The target was a UrcA family protein from Burkholderiales.

Target sequence: MTSSLPAAASCLILLGLGACASEPPAPSVGMGVMVKLAQPSVDPTAIATLVSDTTARPARYVSATSAAWHAVTVACRGPADCELALRRLREDTTHFEAVQRDERKRIVSP

Starting nanobody, numbered sequentially along its chain, as is the target: EVQLVESGGGLVQAGGSLRLSCVASGIISDDLFMAWYRQPPGNERDWVATIDRVTLTYADSVKGRFTVSRDNAKNTLYLQMNSLEPEDTATYYCWDVDRDIWGQGTLVTVSS

A model of the two together, with the target as the first chain:
């Protein structure tokens, strides 16, 4: 199922190879999320794997915030990308019973 | 300042193998959160694999064929790519997520 979209061929025709080599902007925004799993788990690897699979993005397990909730960081590039990642998590009701974006403000350390 | 340099790319026939390296010029942190991405010609960068402390995760398209590992003494992240397919042709990048630093990439071309 790899028939490419015509857009890839169009890019090569219109821009040439050199233009496609420009360095894309690097994202700087990570997104904290809190997830409640449909199948309870306490295994950080399993939880990070589920989040990464669902979002197609790197994910890092942070901590259990309660018996049922887990904090995870998702590496996403900017507000629109992070909203897409969050939507994918919320739509994946097979693996996630609940998903909240973690927007808690932190008290500045001394 | 940390800088990342990828290497090991090249031309390989379908079914072949390559190992990519990502060497960090600075100390890799204990909270390692790094990823491999790839950018096929004319397309956007796609996530390939993640390494964090002890967790390794892979995109479905590479699962079972690609393996990430690290050598902390050498500040080096590796991507072992086996059973390569023409669809794996891309520039491969490593990304230090916490520092938001990318390498310059290494080109992998898989011929059919």
């Amino acid at each position: 199922m790899t028939s490419s979209l015509p857009a890839a061929a169009s890019c090569l025709i219109l821009l040439g190879l050199g233009a496609c080599a420009s360095e894309p902007p690097a994202p700087s925004v990570g997104m904290g999320v809190m997830v409640k799993l449909a199948q309870p788990s306490v295994d950080p690897t399993a939880i990070a794997t589920l989040v990464s699979d669902t979002t197609a993005r790197p994910a890092r397990y942070v901590s259990a915030t309660s018996a049922a909730w887990h904090a995870v960081t998702v590496a996403c590039r900017g507000p629109a990308d992070c909203e897409l990642a969050l939507r994918r998590l919320r739509e994946d009701t097979t693996h996630f019973e609940a998903v909240q974006r973690d927007e808690r403000k932190r008290i500045v350390s001394p | 300042e940390v800088q990342l340099v990828e290497s090991g790319g090249g031309l390989v026939q379908a079914g072949g193998s390559l190992r990519l390296s990502c060497v960090a010029s600075g100390i890799i942190s204990d909270d390692l959160f790094m990823a491999w991405y790839r950018q096929p010609p004319g397309n956007e960068r796609d996530w390939v694999a993640t390494i964090d402390r002890v967790t390794l995760t892979y995109a479905d398209s590479v699962k079972g064929r690609f393996t990430v590992s690290r050598d902390n003494a050498k500040n080096t992240l590796y991507l072992q790519m086996n059973s390569l397919e023409p669809e794996d042709t891309a520039t491969y990048y490593c990304w230090d997520v916490d520092r938001d630093i990318w390498g310059q990439g290494t080109l992998v071309t898989v011929s059919s």

All structures and binding outcomes described here came from computation, and none was measured.

The first step changed the binder's arginine 53 to lysine, in CDR2, where the arginine had no steady contact with the target. The variant was predicted to bind about as tightly as the starting design, which remained the incumbent. Lys53 made no lasting contact either. Exchanging one long, positive side chain for another preserved the charge at a position outside the interface, which probably explained the lack of effect.

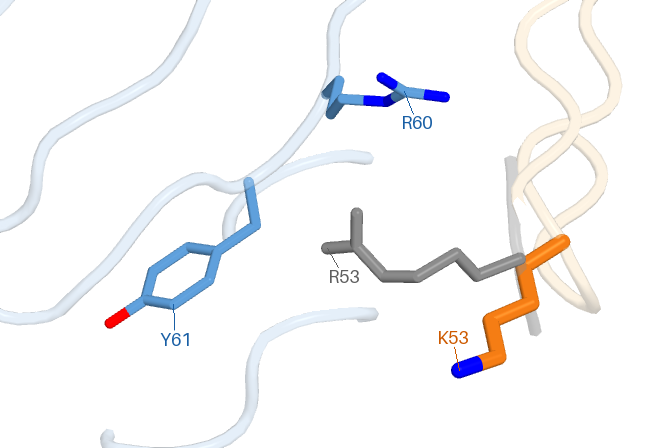
Arginine 53 to lysine, with the old side chain in gray, the new one in orange and target residues Arg60 and Tyr61 in blue. In every panel, a dashed line is a polar contact in that particular model; a bond that most other predictions lack is treated as absent in the text.

The second step combined two CDR2 mutations, arginine 53 to aspartate and valine 54 to glutamate. Neither original residue touched the target consistently. This design was predicted to bind more tightly and became the incumbent, carrying both mutations forward. The new side chains also lacked steady contacts, but in CDR1, Asp31 gained a salt bridge to target Arg60, while the backbone hydrogen bonds from Asp31 and Leu32 to that arginine were lost. A more negative CDR2 may have suited a target surface bearing Arg57 and Arg60. The direct contacts of the mutated residues did not explain the gain, however, and neither mutation could be credited alone.

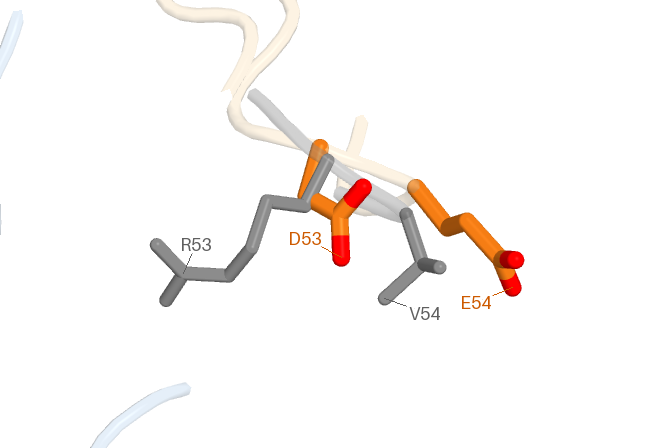
Arginine 53 to aspartate and valine 54 to glutamate, with the old binder laid onto the new pose and no target residue near enough to draw.

Step three changed phenylalanine 33 to valine in CDR1. The aromatic ring had rested against target Pro58, Ala59 and Arg60. By the model, the variant was far less likely to bind, and the incumbent was retained. No reliable binding pose emerged, so the contacts of Val33 could not be described. A short, branched side chain presumably could not cover the stretch of target that the broad, flat ring had spanned.

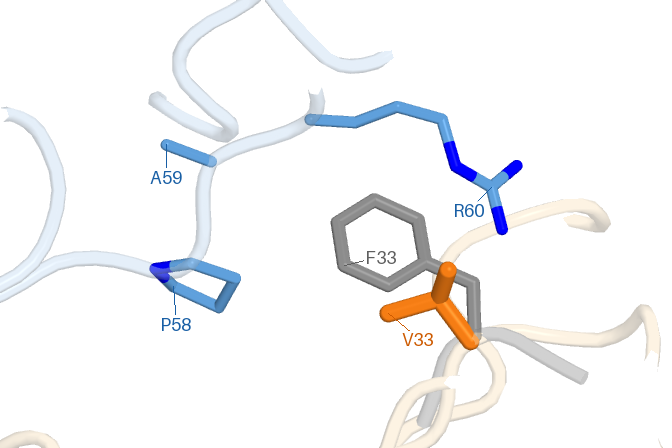
Phenylalanine 33 to valine beside target Pro58, Ala59 and Arg60, with the variant laid onto the earlier design's pose.

In step four, aspartate 98 was changed to asparagine in CDR3, where the aspartate had formed a salt bridge with target Arg60. Tighter binding was predicted, and the variant became the incumbent. Asn98 only grazed Arg60, while the binder's Leu32 recovered its backbone hydrogen bond to that residue. Because the binder's Asp31 and Asp52 already paired with Arg60, another carboxylate may have added little while remaining costly to strip of water. A neutral amide of similar size would have kept the position polar without that extra charge.

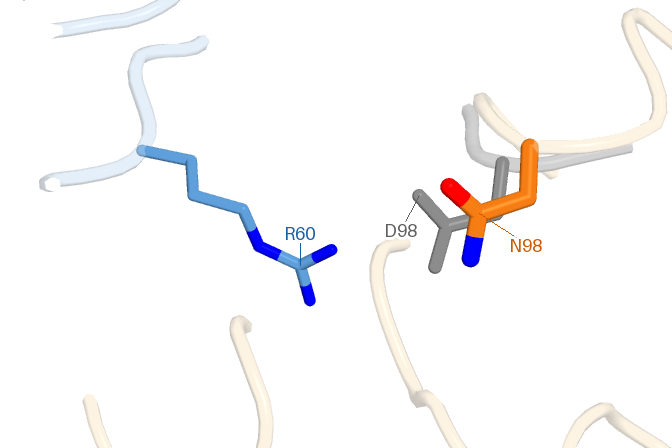
Aspartate 98 to asparagine, shown with target Arg60.

Step five paired threonine 57 to glutamine, in CDR2, with tryptophan 95 to glutamine, in CDR3. The threonine had lain against target Thr49, and the tryptophan against target Val29, Ala75 and Arg77. The double mutant was predicted to bind much more weakly and was set aside. Its pose shifted, with Gln57 hydrogen bonding to the backbone of target Ala59, Gln95 making no steady contact, and the binder's Phe33 losing touch with Ala59. Replacing a large indole with a flexible, polar side chain plausibly removed important packing, although the effects of the two mutations could not be separated.

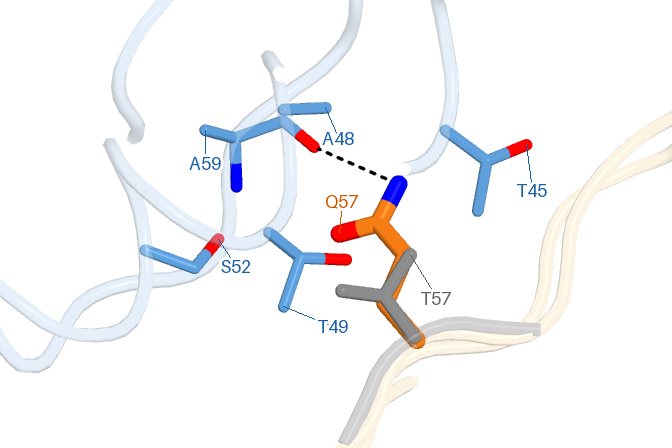
Threonine 57 to glutamine near target Thr45, Ala48, Thr49, Ser52 and Ala59, with the old binder laid onto the new pose.

Step six changed the binder's threonine 57 to aspartate, again at the contact with Thr49 in the target's helix. Predicted binding was much weaker, so the incumbent stood. Asp57 still packed against Thr49 and added a hydrogen bond to it, and the binder's Val97 gained contact with target Ala75. However, the binder's Asp52 lost both its packing and its salt bridge with target Arg60, and Leu32 lost its backbone hydrogen bond to the same arginine. The local gain seemed to come at the expense of more valuable interactions around Arg60.

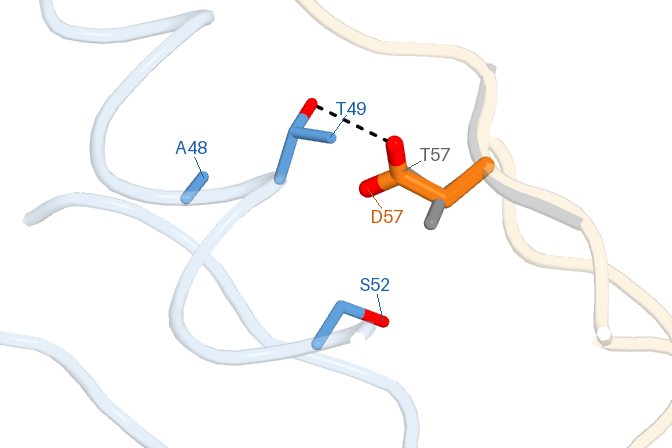
Threonine 57 to aspartate near target Ala48, Thr49 and Ser52, with the old binder laid onto the new pose.

The seventh step changed aspartate 100 to methionine in CDR3. The aspartate had touched target Val29 and formed a salt bridge with target Arg77. The model made this variant much less likely to bind, and it was not kept. Met100 lay against target Ser28 and Val29, and the binder's Trp95 exchanged its contacts with Val29 and Arg77 for one with Ser28. Framework Arg45 of the binder also came close to target Arg77, bringing like charges together. The carboxylate had probably helped to offset the positive charge in this region, which a nonpolar side chain could not do.

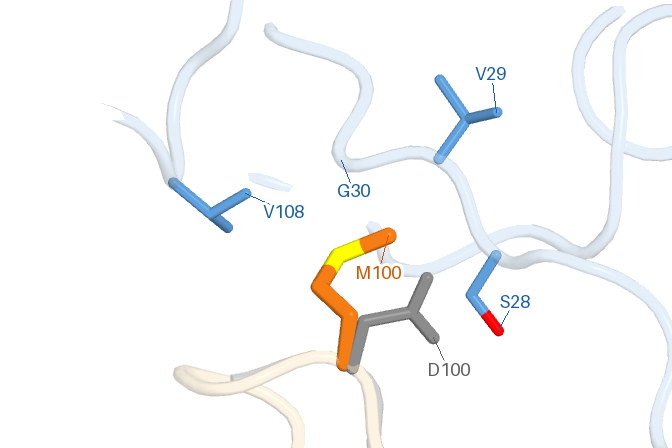
Aspartate 100 to methionine near target Ser28, Val29, Gly30 and Val108, with the old binder laid onto the new pose.

In step eight, valine 97 was changed to isoleucine. This CDR3 valine had made only glancing contact with target Val29 and Ala75. The variant was predicted to bind more tightly and took over as the incumbent. Ile97 packed against target Pro58 and Ala75. Isoleucine retains the branch near the backbone found in valine and adds one carbon, which apparently let it fill the nonpolar space between these target residues.

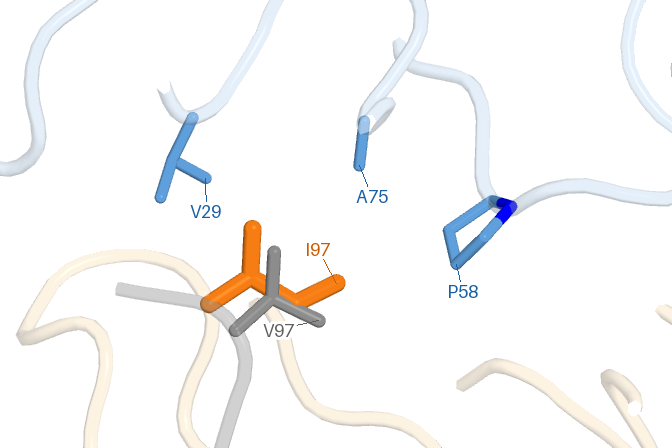
Valine 97 to isoleucine, shown with target Val29, Pro58 and Ala75.

Step nine combined alanine 35 to lysine, in CDR1, with asparagine 98 to phenylalanine, in CDR3. In the incumbent, Ala35 just brushed target Pro58, and Asn98 was linked to target Ser109 by a backbone hydrogen bond. By the model, binding became far less likely, and both mutations were dropped. The variant could not be placed on the target with confidence. A long, charged lysine may have crowded the packing around Pro58, or a bulky ring may have fitted poorly at the polar site near Ser109, but this step could not distinguish between them.

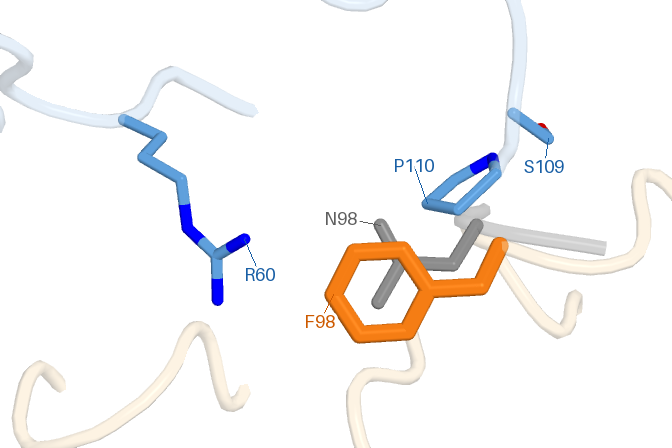
Asparagine 98 to phenylalanine near target Arg60, Ser109 and Pro110, with the variant laid onto the earlier design's pose.

Step ten changed asparagine 98 to aspartate, returning the starting residue to the position that now hydrogen bonded with target Ser109. This design was predicted to bind much more weakly, leaving the incumbent in place. The bond to Ser109 disappeared, and Asp98 made only slight contact with target Arg60, without re-forming its earlier salt bridge. The charge thus seemed to go largely uncompensated. As in step four, the predictions preferred the amide to the acid at this position.

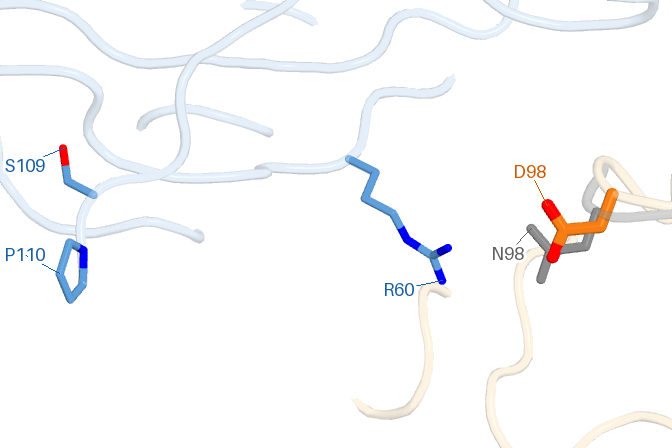
Asparagine 98 to aspartate, shown with target Arg60, Ser109 and Pro110.

Step eleven changed isoleucine 97 to phenylalanine, at the CDR3 contact with target Pro58 and Ala75. Weaker binding was predicted, and Ile97 was retained. Phe97 kept the contact with Ala75 and reached target Val29 and Gly30, but it no longer packed against Pro58. The ring was probably too large for the space that isoleucine filled, and its new contacts did not appear to make up for the one lost.

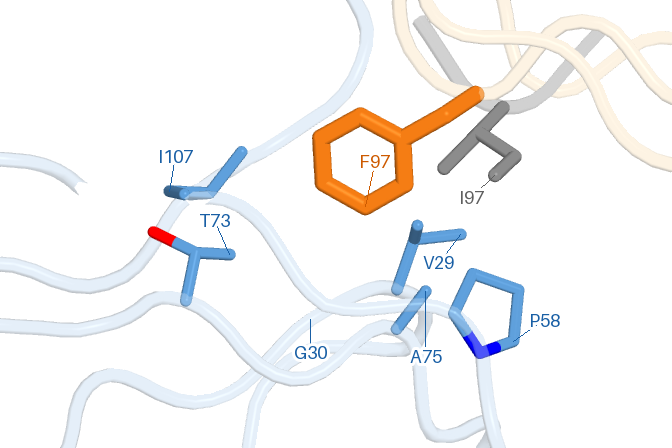
Isoleucine 97 to phenylalanine among target Val29, Gly30, Pro58, Thr73, Ala75 and Ile107.

In step twelve, isoleucine 97 was changed to leucine, an isomer of the side chain that bridged target Pro58 and Ala75. The variant was predicted to bind more weakly and did not replace the incumbent. Leu97 touched Pro58 but not Ala75, and the binder's Arg45 drew near the like-charged target Arg77. Leucine branches one carbon farther from the backbone, so shape seemed to matter as well as volume. Of the side chains tried here, only isoleucine packed well against both target residues.

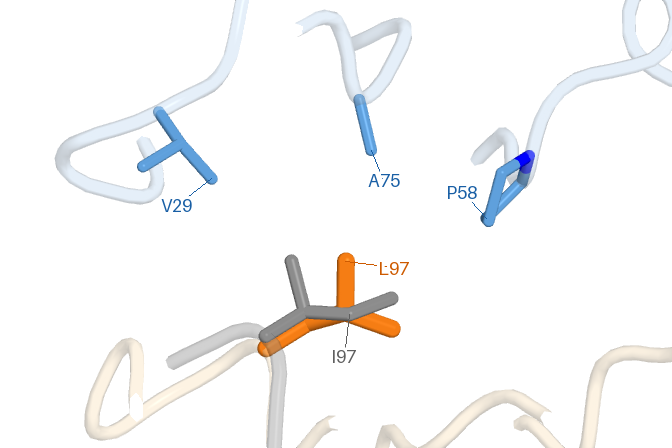
Isoleucine 97 to leucine, shown with target Val29, Pro58 and Ala75.

Step thirteen changed phenylalanine 33 to methionine, at the CDR1 position covering target Pro58, Ala59 and Arg60. The model rated binding as far less likely, and the phenylalanine stayed. No dependable pose was obtained. Methionine is hydrophobic and closer to phenylalanine in size than valine is, but it is flexible and has no flat face. Together, the two replacements suggested that this site depended on the broad, rigid ring.

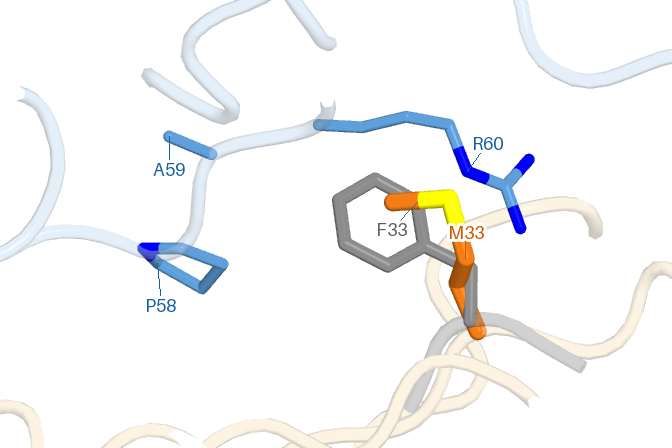
Phenylalanine 33 to methionine beside target Pro58, Ala59 and Arg60, with the variant laid onto the earlier design's pose.

Step fourteen combined phenylalanine 33 to methionine with asparagine 98 to aspartate, replacing the ring over target Pro58 through Arg60 and the residue bonded to target Ser109. The combination was much less likely to bind, by the model, and the incumbent was unchanged. Its pose could not be determined with confidence. Each mutation had been strongly unfavorable alone, and there was no sign that either compensated for the other.

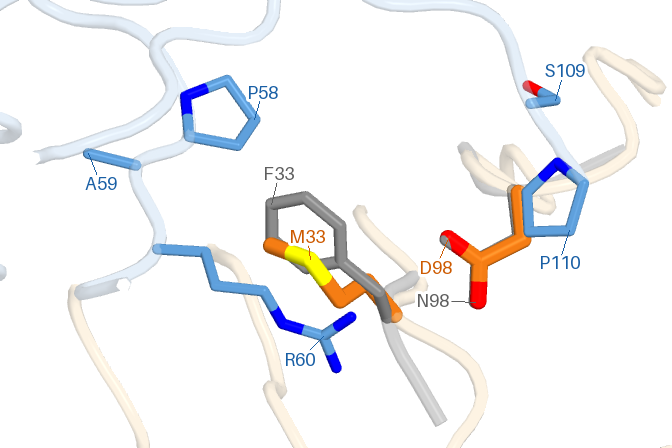
Phenylalanine 33 to methionine and asparagine 98 to aspartate near target Pro58, Ala59, Arg60, Ser109 and Pro110, with the variant laid onto the earlier design's pose.

Step fifteen paired threonine 55 to arginine, in CDR2, with asparagine 98 to aspartate. The binder's Thr55 had only skimmed target Thr45, while Asn98 held the backbone hydrogen bond to target Ser109. The pair was predicted to bind more weakly and was not carried forward. Arg55 packed against Thr45 and hydrogen bonded to it, whereas Asp98 again lost Ser109 and scarcely reached target Arg60. The decline was smaller than with Asp98 alone, suggesting that the longer reach of arginine recovered part of the loss. Arg55 was not tested on its own.

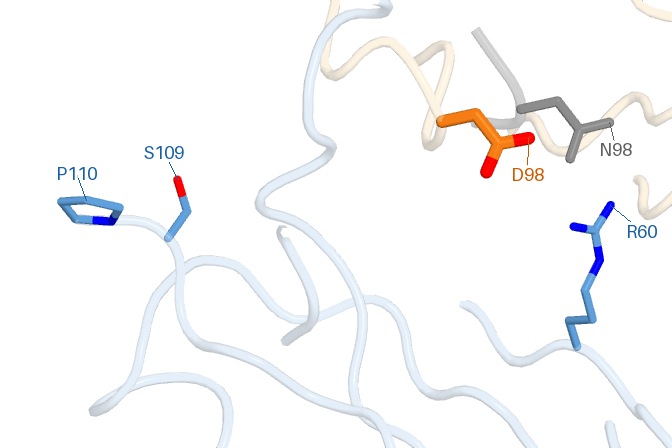
Asparagine 98 to aspartate in the variant also bearing Arg55, shown with target Arg60, Ser109 and Pro110.

Step sixteen combined aspartate 52 to arginine, in CDR2, with aspartate 100 to glutamate, in CDR3. Asp52 had packed against target Arg60 and formed a salt bridge with it, and Asp100 had rested on target Val29. By the model, this variant was far less likely to bind, so the incumbent was kept. No trustworthy pose was found. The charge reversal facing Arg60 was the more probable cause, since it would have turned attraction into repulsion, but a contribution from the longer Glu100 could not be excluded.

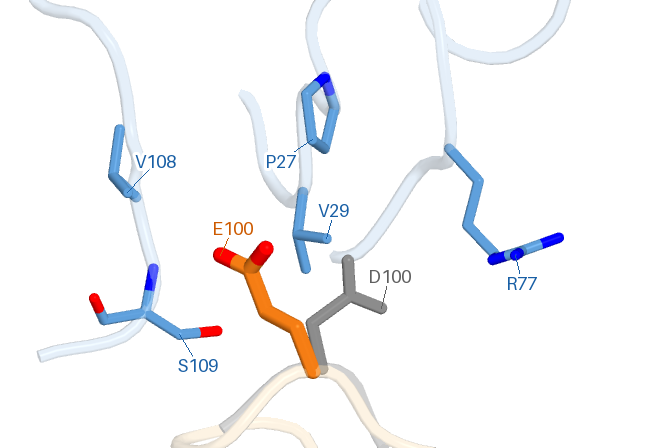
Aspartate 100 to glutamate near target Pro27, Val29, Arg77, Val108 and Ser109, with the variant laid onto the earlier design's pose.

The best design overall was the incumbent from step eight, which carried arginine 53 to aspartate, valine 54 to glutamate, valine 97 to isoleucine and aspartate 98 to asparagine. It was predicted to bind far more tightly than the starting nanobody, and its interface was modelled with confidence.

Final sequence: EVQLVESGGGLVQAGGSLRLSCVASGIISDDLFMAWYRQPPGNERDWVATIDDETLTYADSVKGRFTVSRDNAKNTLYLQMNSLEPEDTATYYCWDINRDIWGQGTLVTVSS

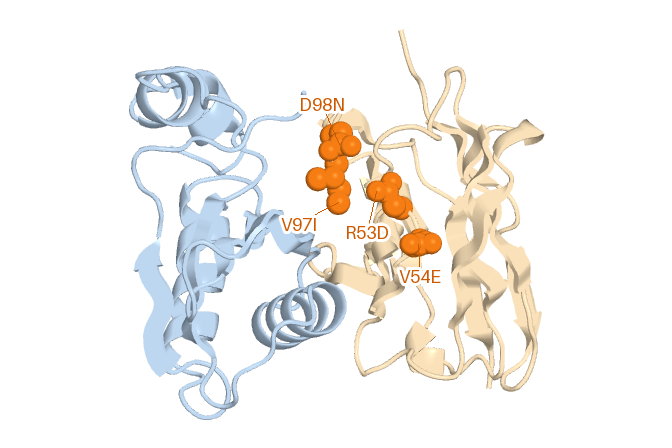
The whole final complex, with the target in pale blue, the binder in pale orange and the side chains that differ from the start as orange spheres.

The predictions favored a binder that covered target Pro58 through Arg60 with close packing and well-placed negative charge. Phenylalanine was preferred at binder position 33, with Tyr37, Trp47 and Thr50 also surrounding Pro58. The binder's Asp31 and Asp52 paired with Arg60, and its Leu32 added a backbone hydrogen bond. The acidic pair at binder positions 53 and 54 was favored as a unit, despite making no steady contact. Along the target's helix, the binder's small, neutral Thr57 met Thr49, and its Lys63 paired with target Asp53, although the binder's Asp60 lay close to that same negative charge.

In CDR3, the predictions favored isoleucine at 97 to span target Pro58 and Ala75, neutral asparagine at 98 beside target Ser109, and aspartate at 100 near target Val29 and Arg77. The binder's Trp95 covered target Val29, Ala75 and Arg77, with framework Trp102 also resting on Arg77. The model disfavored valine or methionine at binder position 33, leucine or phenylalanine at 97, aspartate at 57 or 98, and methionine at 100. Lysine at 35, arginine at 52, glutamine at 57 or 95, phenylalanine at 98 and glutamate at 100 appeared only in unfavorable pairs, and so warranted caution on less direct evidence.